# Redesigning a minibinder against a Bordetella pertussis DUF1983 protein

Target, the DUF1983 domain-containing protein from Bordetella pertussis: MNWGGGDFQFLKSGSDEPCIQPIESSHLDGRLRATWSVQAQVAQDGKVYAAGMALGAYAGEGGQVQTSVYFLADRFAFLNLANGKVSSPFVIQNGQTFLNQAFIGKAWIKSAQVESLDVGKIVAGVMSADRINANSLIAKLASFTTAYVKTAHIGVAQVDTLRLASGAVVTGSHSIISKSLWRGGSELATVAIGSLYLPYGGSVVVFMQYAQSGGRFPFGRNTIVSIDGEIIPNALSNPPDGVAMITWISDTLPEGKTISWSIKARHPVDGTYYISGRVAVLAIQR

Starting binder: SRMEINLSIQEAVIYKLYDKGYSDIQIQIINKQVYKILQSHDLKEAIRRIKKLAKKYGINLDDLN

Backbone model:
Amino acid sequence: MNWGGGDFQFLKSGSDEPCIQPIESSHLDGRLRATWSVQAQVAQDGKVYAAGMALGAYAGEGGQVQTSVYFLADRFAFLNLANGKVSSPFVIQNGQTFLNQAFIGKAWIKSAQVESLDVGKIVAGVMSADRINANSLIAKLASFTTAYVKTAHIGVAQVDTLRLASGAVVTGSHSIISKSLWRGGSELATVAIGSLYLPYGGSVVVFMQYAQSGGRFPFGRNTIVSIDGEIIPNALSNPPDGVAMITWISDTLPEGKTISWSIKARHPVDGTYYISGRVAVLAIQR
Amino acid sequence: SRMEINLSIQEAVIYKLYDKGYSDIQIQIINKQVYKILQSHDLKEAIRRIKKLAKKYGINLDDLN
């Protein structure tokens, strides 16, 4: 505050004694007002540098009284003397607040960056997060809308509906056998052929059940059955006018193995050869 | 193809075993050995071993190459 158009030292500068102004009470526009201020200042090179404090009590337009305390300084700090050392547990400077330690009963925090947090005392409510990146998570209960899991070790799972890719546990194929051969000489004709691919390897069982008629020769003359390159010999595979039931069981097979099977027949005599039935191939992959 | 040759050899062995009077079960056991030899060896060695096996069961496969 300048008096008479010159520079004004507010109360007193550079003194050990405090400068006190009387508390003023006045009506500005019909409102109560009381103010008090104290200031220390120096002038250097035409600039004034000041630290000050101001107190005010004001009645507003609606009669509501408001009070304020203002501090003006480049640095505001509480100073503490302990063991011959001055420390400051609270400093405001350069637009920032610095606290050594704080005990806070309740806080509302809009945003925070935390270098390290001991979370052992988070006890209630919901923690909402867009993202969690963690090396490990231990929970008594978890609920997911969607989860992508590479590998899981599960002791016991209770599952309402399990959808697996085709062939993930057990895979197979089925074929219908239906063929007739007229009198056709001694060359083998394909009656039925099929295969099963085992991308993960495993064990295979082949079941064949078929009826045939018009067969004239002992084994190997009318019907030749092969599974994985092995001919299935005997009356079980080539009965004259009867039913064949064949079971073939593999050793453990490697990944990428294809099991193939074929039924071929010849009918070198008068009449018609008939064959009908089915082939089932089942594999347990893993 | 090797598979066609392997099947032809098995057919020849099985046919001669039936003509010799072996039972269906005996022929299955013997042909399983033939099959395993064919799976485990090149063709020349497989034929050599199968001819030796055939002689043990009294059948002549000297016409195989």
């Amino acid at each position: 505050m300048n008096w008479g158009g010159g520079d004004f030292q507010f109360l007193k500068s550079g003194s050990d004694e405090p400068c006190i102004q009387p508390i003023e009470s006045s009506h500005l526009d019909g409102r109560l007002r009381a103010t008090w201020s104290v200031q220390a200042q120096v002038a250097q090179d035409g600039k004034v540098y000041a630290a000050g404090m101001a107190l005010g009590a004001y009645a507003g337009e609606g009669g509501q009284v408001q009070t304020s305390v203002y501090f003006l300084a480049d640095r505001f700090a509480f100073l503490n003397l302990a063991n011959g050392k001055v420390s400051s547990p609270f400093v405001i400077q350069n637009g920032q607040t610095f606290l050594n330690q704080a005990f806070i009963g309740k806080a509302w925090i809009k945003s925070a960056q935390v270098e390290s947090l001991d979370v052992g005392k988070i006890v209630a409510g919901v923690m909402s997060a867009d993202r969690i990146n963690a090396n490990s998570l231990i929970a008594k209960l978890a609920s997911f809308t969607t989860a992508y899991v590479k590998t899981a070790h599960i002791g016991v799972a209770q599952v309402d509906t399990l959808r697996l890719a085709s062939g993930a546990v057990v895979t197979g194929s089925h074929s219908i056998i239906s063929k007739s051969l007229w009198r056709g000489g001694s060359e083998l004709a394909t009656v039925a052929i099929g295969s099963l691919y085992l991308p993960y390897g495993g064990s295979v069982v082949v079941f064949m059940q078929y009826a045939q008629s018009g067969g004239r020769f002992p084994f190997g003359r009318n019907t030749i059955v092969s599974i994985d390159g092995e001919i299935i010999p005997n009356a079980l595979s080539n009965p004259p006018d009867g039913v064949a039931m064949i079971t073939w069981i593999s050793d453990t097979l490697p990944e990428g193995k294809t099991i193939s099977w074929s039924i071929k027949a010849r009918h070198p005599v008068d009449g018609t050869y008939y064959i009908s039935g089915r082939v089932a191939v089942l594999a347990i992959q893993r | 193809s090797r598979m066609e040759i392997n099947l032809s050899i098995q057919e020849a062995v099985i046919y001669k075993l039936y003509d010799k009077g072996y039972s269906d079960i005996q022929i299955q056991i013997i042909n399983k050995q033939v099959y395993k030899i064919l799976q485990s060896h090149d063709l020349k060695e497989a034929i050599r071993r199968i001819k030796k096996l055939a002689k043990k069961y009294g059948i002549n496969l000297d016409d195989l190459n």

All structures and outcomes here came from computational prediction, and no binding was measured.

1. With Y15W in helix 1 and K32Y in helix 2, the first variant ranked worse than the starting binder. Y15 had rested against the target's R221, and K32 had formed a salt bridge with its E230. Tryptophan added bulk and tyrosine removed a charge, but the variant could not be placed reliably, leaving the cause open.

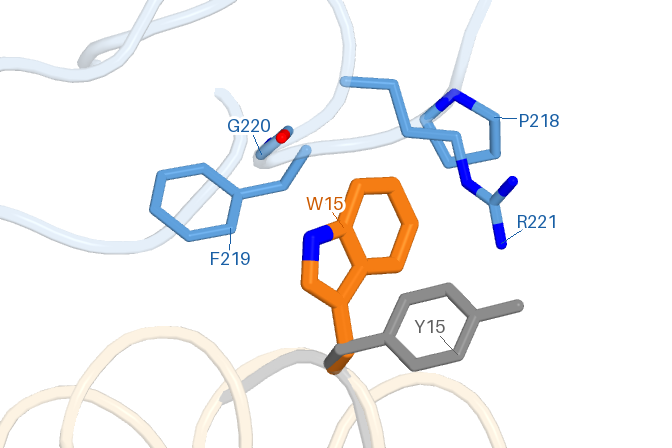
Y15W overlaid on the earlier pose near target F219, G220 and R221, with the old side chain gray, the new one orange and target residues blue. These views use one predicted model apiece and draw its polar contacts as dashes; the text follows the consensus of the predictions, so the two can differ.

2. Combining Y18I in helix 1 with D24N and Q39D in helix 2 also scored below the incumbent, still the starting binder. The original residues had only grazed the target: Y18 at P233 and N234, D24 at N234, and Q39 at D228. No dependable pose emerged, and such faint contacts explained little.

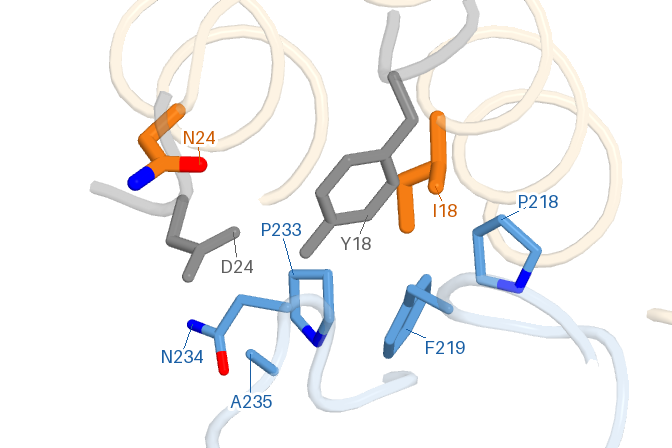
Y18I and D24N overlaid on the earlier pose near target F219, P233 and N234.

3. The pair E11D and Q39Y underperformed in silico. In helix 1, E11 had made a salt bridge with target R266. Aspartate keeps the charge but is one carbon shorter, so it may have fallen short. That remained an inference, since the binding position was uncertain and Q39 had changed too.

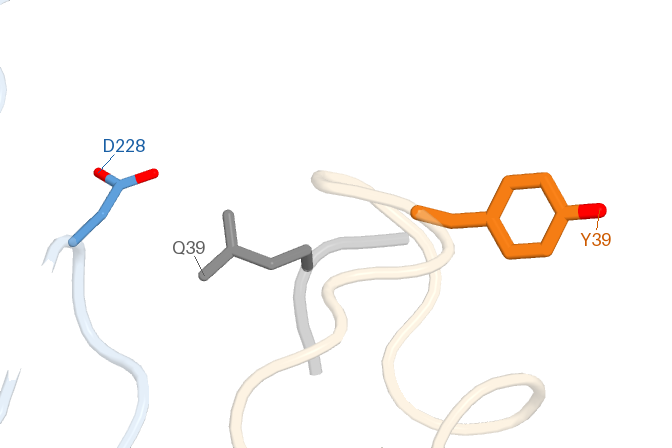
Q39Y overlaid on the earlier pose near target D228.

4. Q10R and I14F, both in helix 1, together ranked worse. Q10 had hydrogen-bonded to the target backbone at G229 and I231, while I14 had lain against target I231 and P233. The larger replacements may have crowded this patch, although no reliable pose was available to show it.

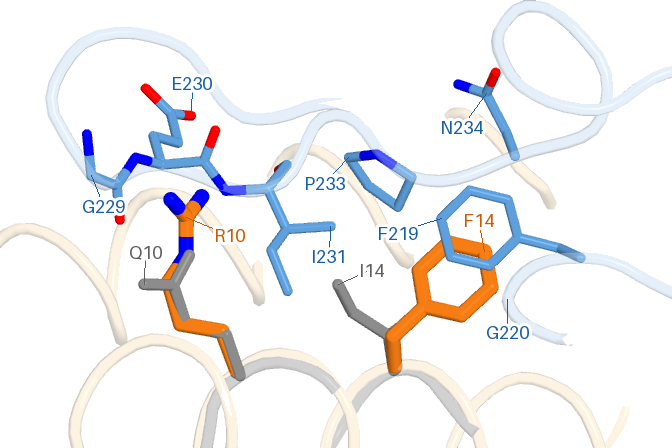
I14F and Q10R overlaid on the earlier pose near target G229, I231 and P233.

5. The single change Y35E, in helix 2, was predicted to bind worse. Y35 had hydrogen-bonded to the side chain and backbone of target D228 and leaned on G229 and E230. The variant found no convincing placement, plausibly because glutamate brought a negative charge to an already acidic loop.

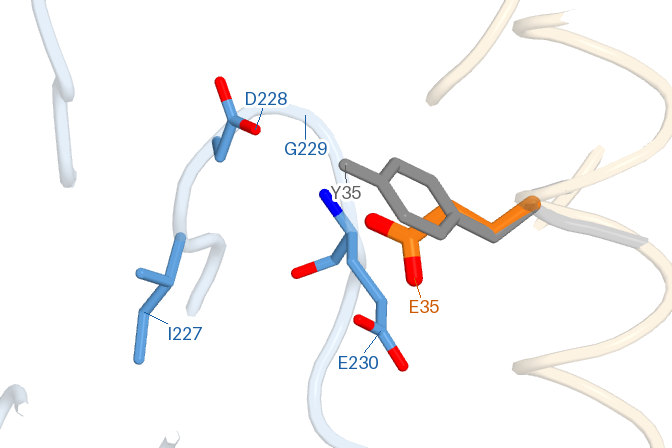
Y35E overlaid on the earlier pose near target D228, G229 and E230.

6. N31Q, in helix 2, outperformed the starting binder in silico and became the incumbent. Like asparagine, glutamine hydrogen-bonded to the backbone of target I231. Elsewhere, K32 lost its salt bridge, Y35 left target G229, and Y15 moved from target R221 to L188, N222, I224 and R266. The longer side chain may have kept its anchor while letting the binder settle differently.

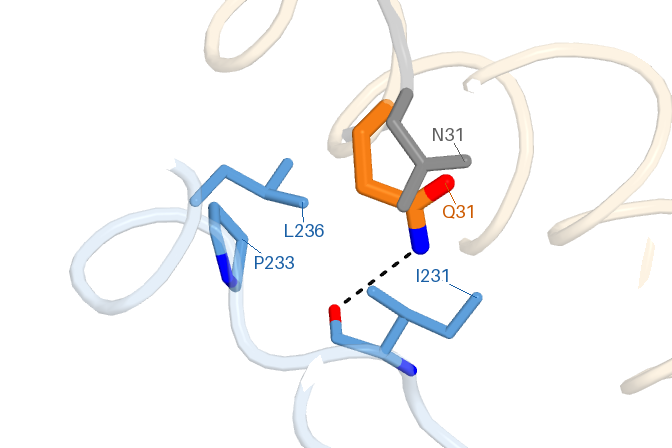
N31Q near target I231, P233 and L236, with the old binder overlaid on the new pose.

7. Adding Y15L and Y35R gave a variant that scored above the incumbent and replaced it. L15 gave up tyrosine's backbone hydrogen bond to target N222 but still contacted L188, I224 and R266, a largely nonpolar surface suited to leucine. R35 stayed against target E230 and gained hydrogen bonds to the D228 and G229 backbone, placing positive charge by the acidic loop. Either change could have supplied the gain.

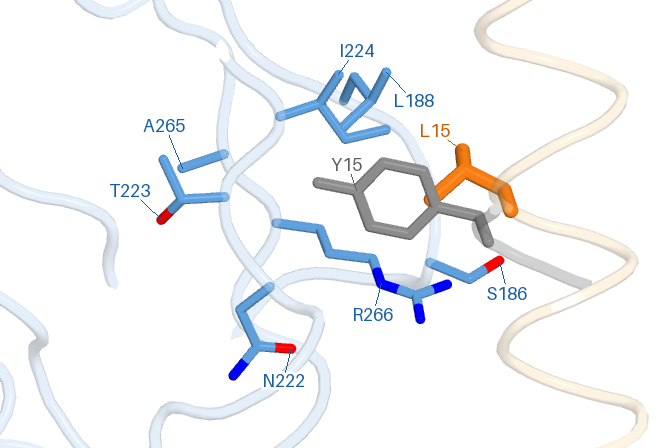
Y15L among target L188, N222, I224 and R266.

8. Three helix 1 changes, M3I, L15I and Y18F, jointly ranked worse. Position 3 still only brushed the target, and I15 kept leucine's partners. F18 added target I224 and L236 to tyrosine's contact with R221. However, Q10 lost its hydrogen bond to target G229, and D24 lost its bond to N234. Extra nonpolar contact did not guarantee a better prediction.

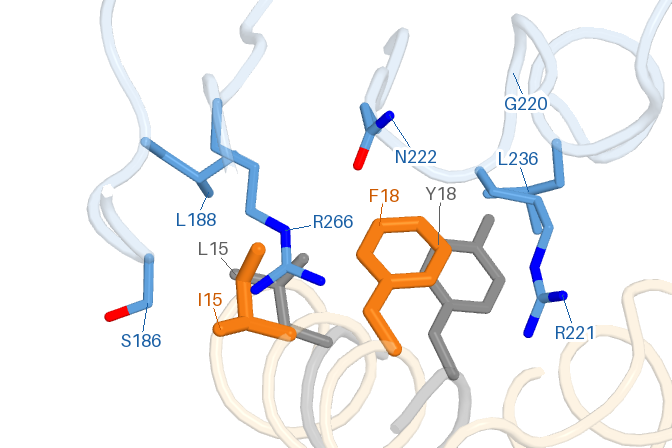
Y18F and L15I near target L188, R221, L236 and R266.

9. On its own, Y18M scored far below the incumbent. Methionine touched target R221 just as tyrosine had, while D24 parted from target N234. A flexible chain may have filled this site less well than a flat ring, though the contacts hardly accounted for so large a drop.

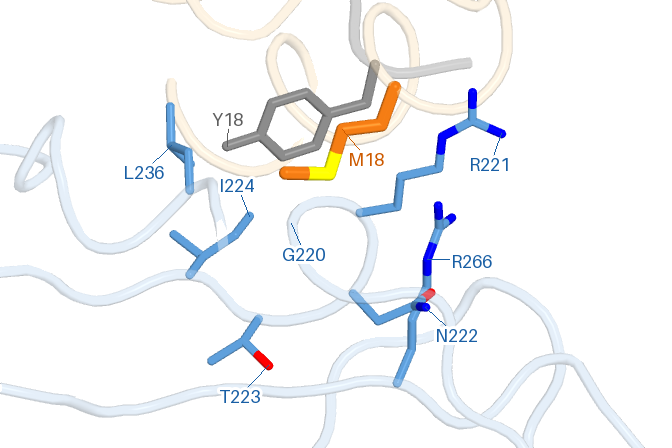
Y18M near target R221, I224 and L236.

10. I27F, in helix 2, was predicted to bind far worse. Isoleucine had scarcely reached target R221, whereas phenylalanine pressed against R221 and N234. Y18 also gained hydrogen bonds to target T223 and N238, while D24 no longer rested on N234. The ring may have been too bulky for these polar neighbors, but the contacts gave no clear explanation.

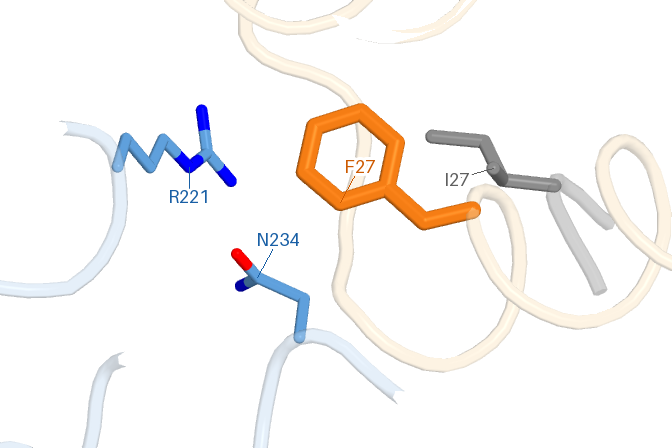
I27F beside target R221 and N234.

11. The combination of S8E, Y18W and R35Y ranked far better and took over as the incumbent. Position 8, in helix 1, had no stable target contact before or after. Where Y18 had met target R221, W18 spread across N222, I224, L236 and R266. The restored Y35 kept target E230 without arginine's backbone hydrogen bonds, and M3 and L7 settled against target G229. Tryptophan's broad ring, covering both nonpolar side chains and an arginine, was the likeliest contributor, but it was never tested alone.

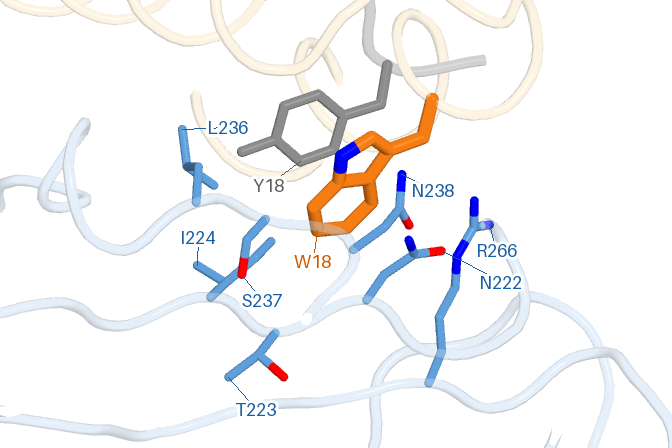
Y18W among target N222, I224, L236 and R266.

12. E11D with Q31H underperformed by a wide margin in silico. By now, E11 lay against target L188 and formed a salt bridge with K264, while Q31 bonded to the I231 backbone and touched I231 and L236. The variant had no trustworthy pose. A shorter acid and a rigid ring might each have failed to reproduce those interactions.

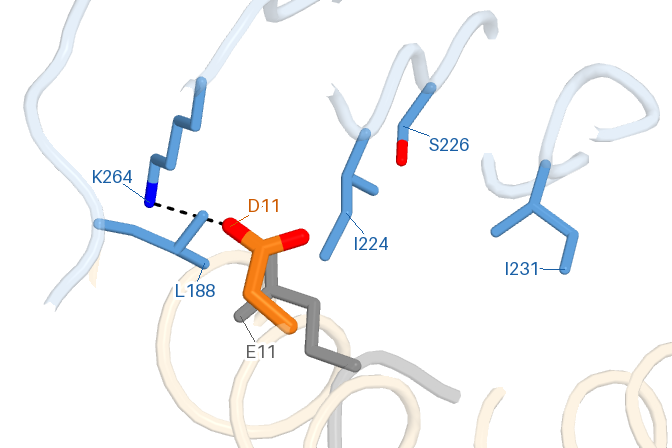
E11D near target L188, I224 and K264.

13. A variant carrying Q10E, I14Q and D19N, all in helix 1, scored far below the incumbent. Q10 had donated hydrogen bonds to the target backbone, which charged glutamate cannot do. I14 had nestled among target I224, I231 and L236, an unwelcoming place for polar glutamine. D19 had paired with target R266 through a charge that asparagine lacks. With no reliable placement, these possible costs could not be separated.

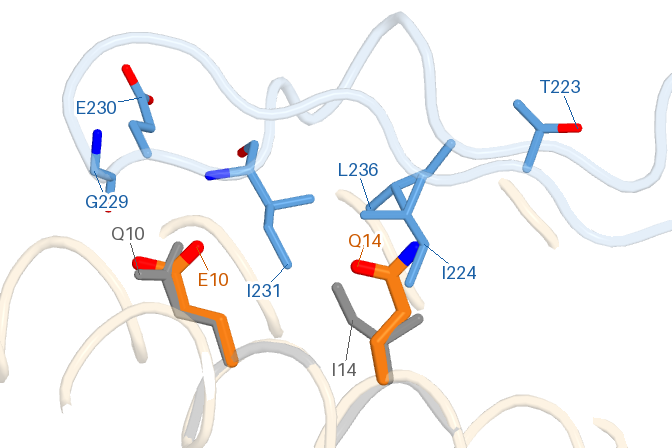
I14Q and Q10E overlaid on the earlier pose near target I224, G229, I231 and L236.

14. Q10R, E11N and K32F together ranked far worse, again without a credible pose. The changes replaced Q10's backbone-binding amide, removed the charge that paired E11 with target K264, and put a ring where K32 had touched target P233. Disrupting the neighboring polar anchors at positions 10 and 11 was a plausible cause.

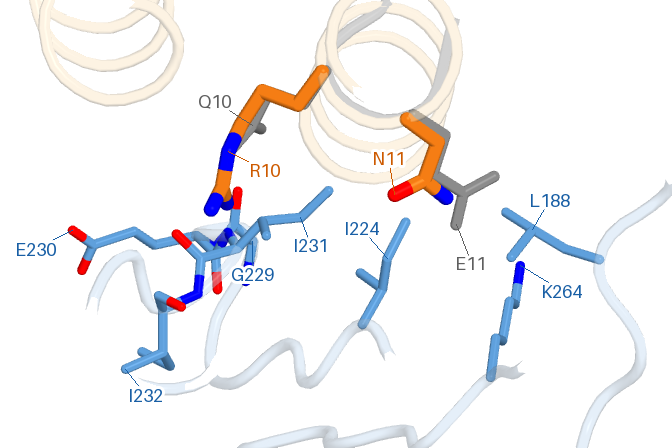
E11N and Q10R overlaid on the earlier pose near target L188, G229, I231 and K264.

15. Predicted binding was far worse with M3F, Q10R and Y35F. F3 preserved methionine's contacts with target D228 and G229. R10 kept the backbone hydrogen bond to target G229 but lost the one to I231, and F35 lacked tyrosine's steady contact with E230. The unchanged Q31 also lost its bond to target I231, suggesting a loosened hold on that loop.

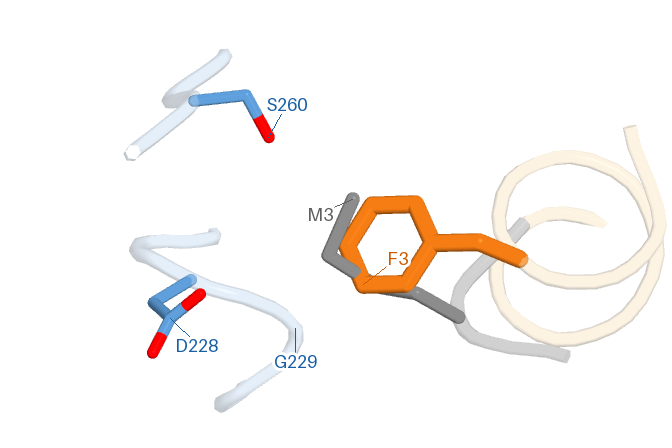
M3F near target D228, G229 and S260.

16. Q10E paired with D24S scored far below the incumbent. S24 gained a hydrogen bond to the backbone of target L236, where aspartate had only skimmed S237 and N238. E10 still touched target I231 but lost glutamine's backbone hydrogen bonds, and Q31 lost its own. The new bond apparently could not compensate.

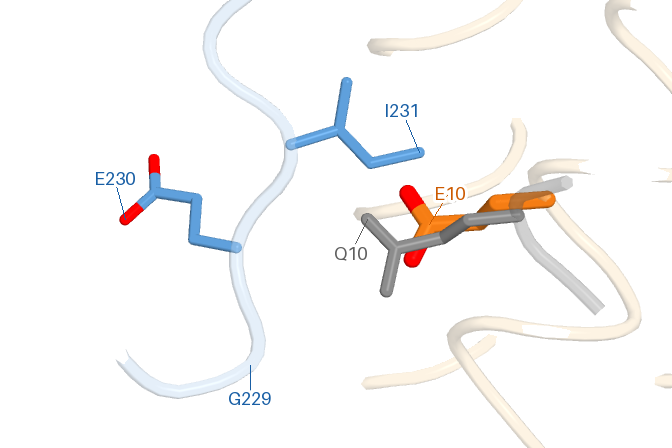
Q10E beside target G229, E230 and I231.

The best design overall was variant 11, which carried S8E, Y15L, Y18W and N31Q. It ranked far better than the starting binder, and its interface was predicted with confidence.

Final binder: SRMEINLEIQEAVILKLWDKGYSDIQIQIIQKQVYKILQSHDLKEAIRRIKKLAKKYGINLDDLN

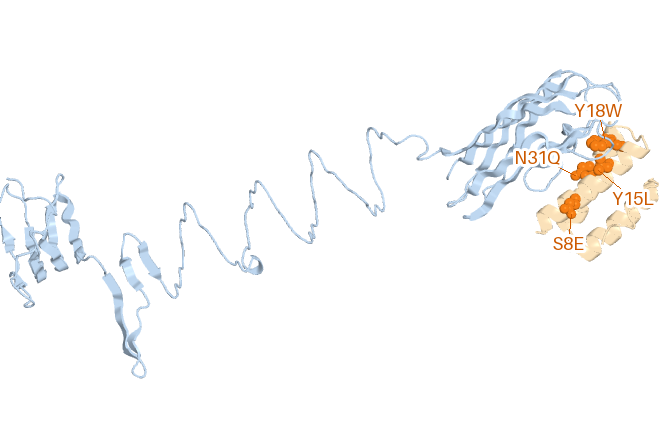
The whole final complex, with the target pale blue, the binder pale orange and side chains that differ from the start as orange spheres.

The predictions favored a binder that grips the backbone of the target's G229 to I231 loop with neutral amides, Q10 and Q31. Beside them, they favored nonpolar I14, L15 and W18 over the target surface formed by L188, I224, I231 and L236. Acidic E11 and D19 complemented target K264 and R266. At position 35, tyrosine or arginine could sit against target E230, while M3, L7, Q28 and K32 added contacts around G229 and P233.

The clearest changes to avoid, each tested alone, were glutamate at 35, methionine at 18 and phenylalanine at 27. Every variant that charged position 10, shortened E11 or replaced I14 also ranked worse, though always alongside other changes. Overall, the predictions favored keeping the backbone hydrogen bonds and covering the adjacent nonpolar patch over simply adding contacts.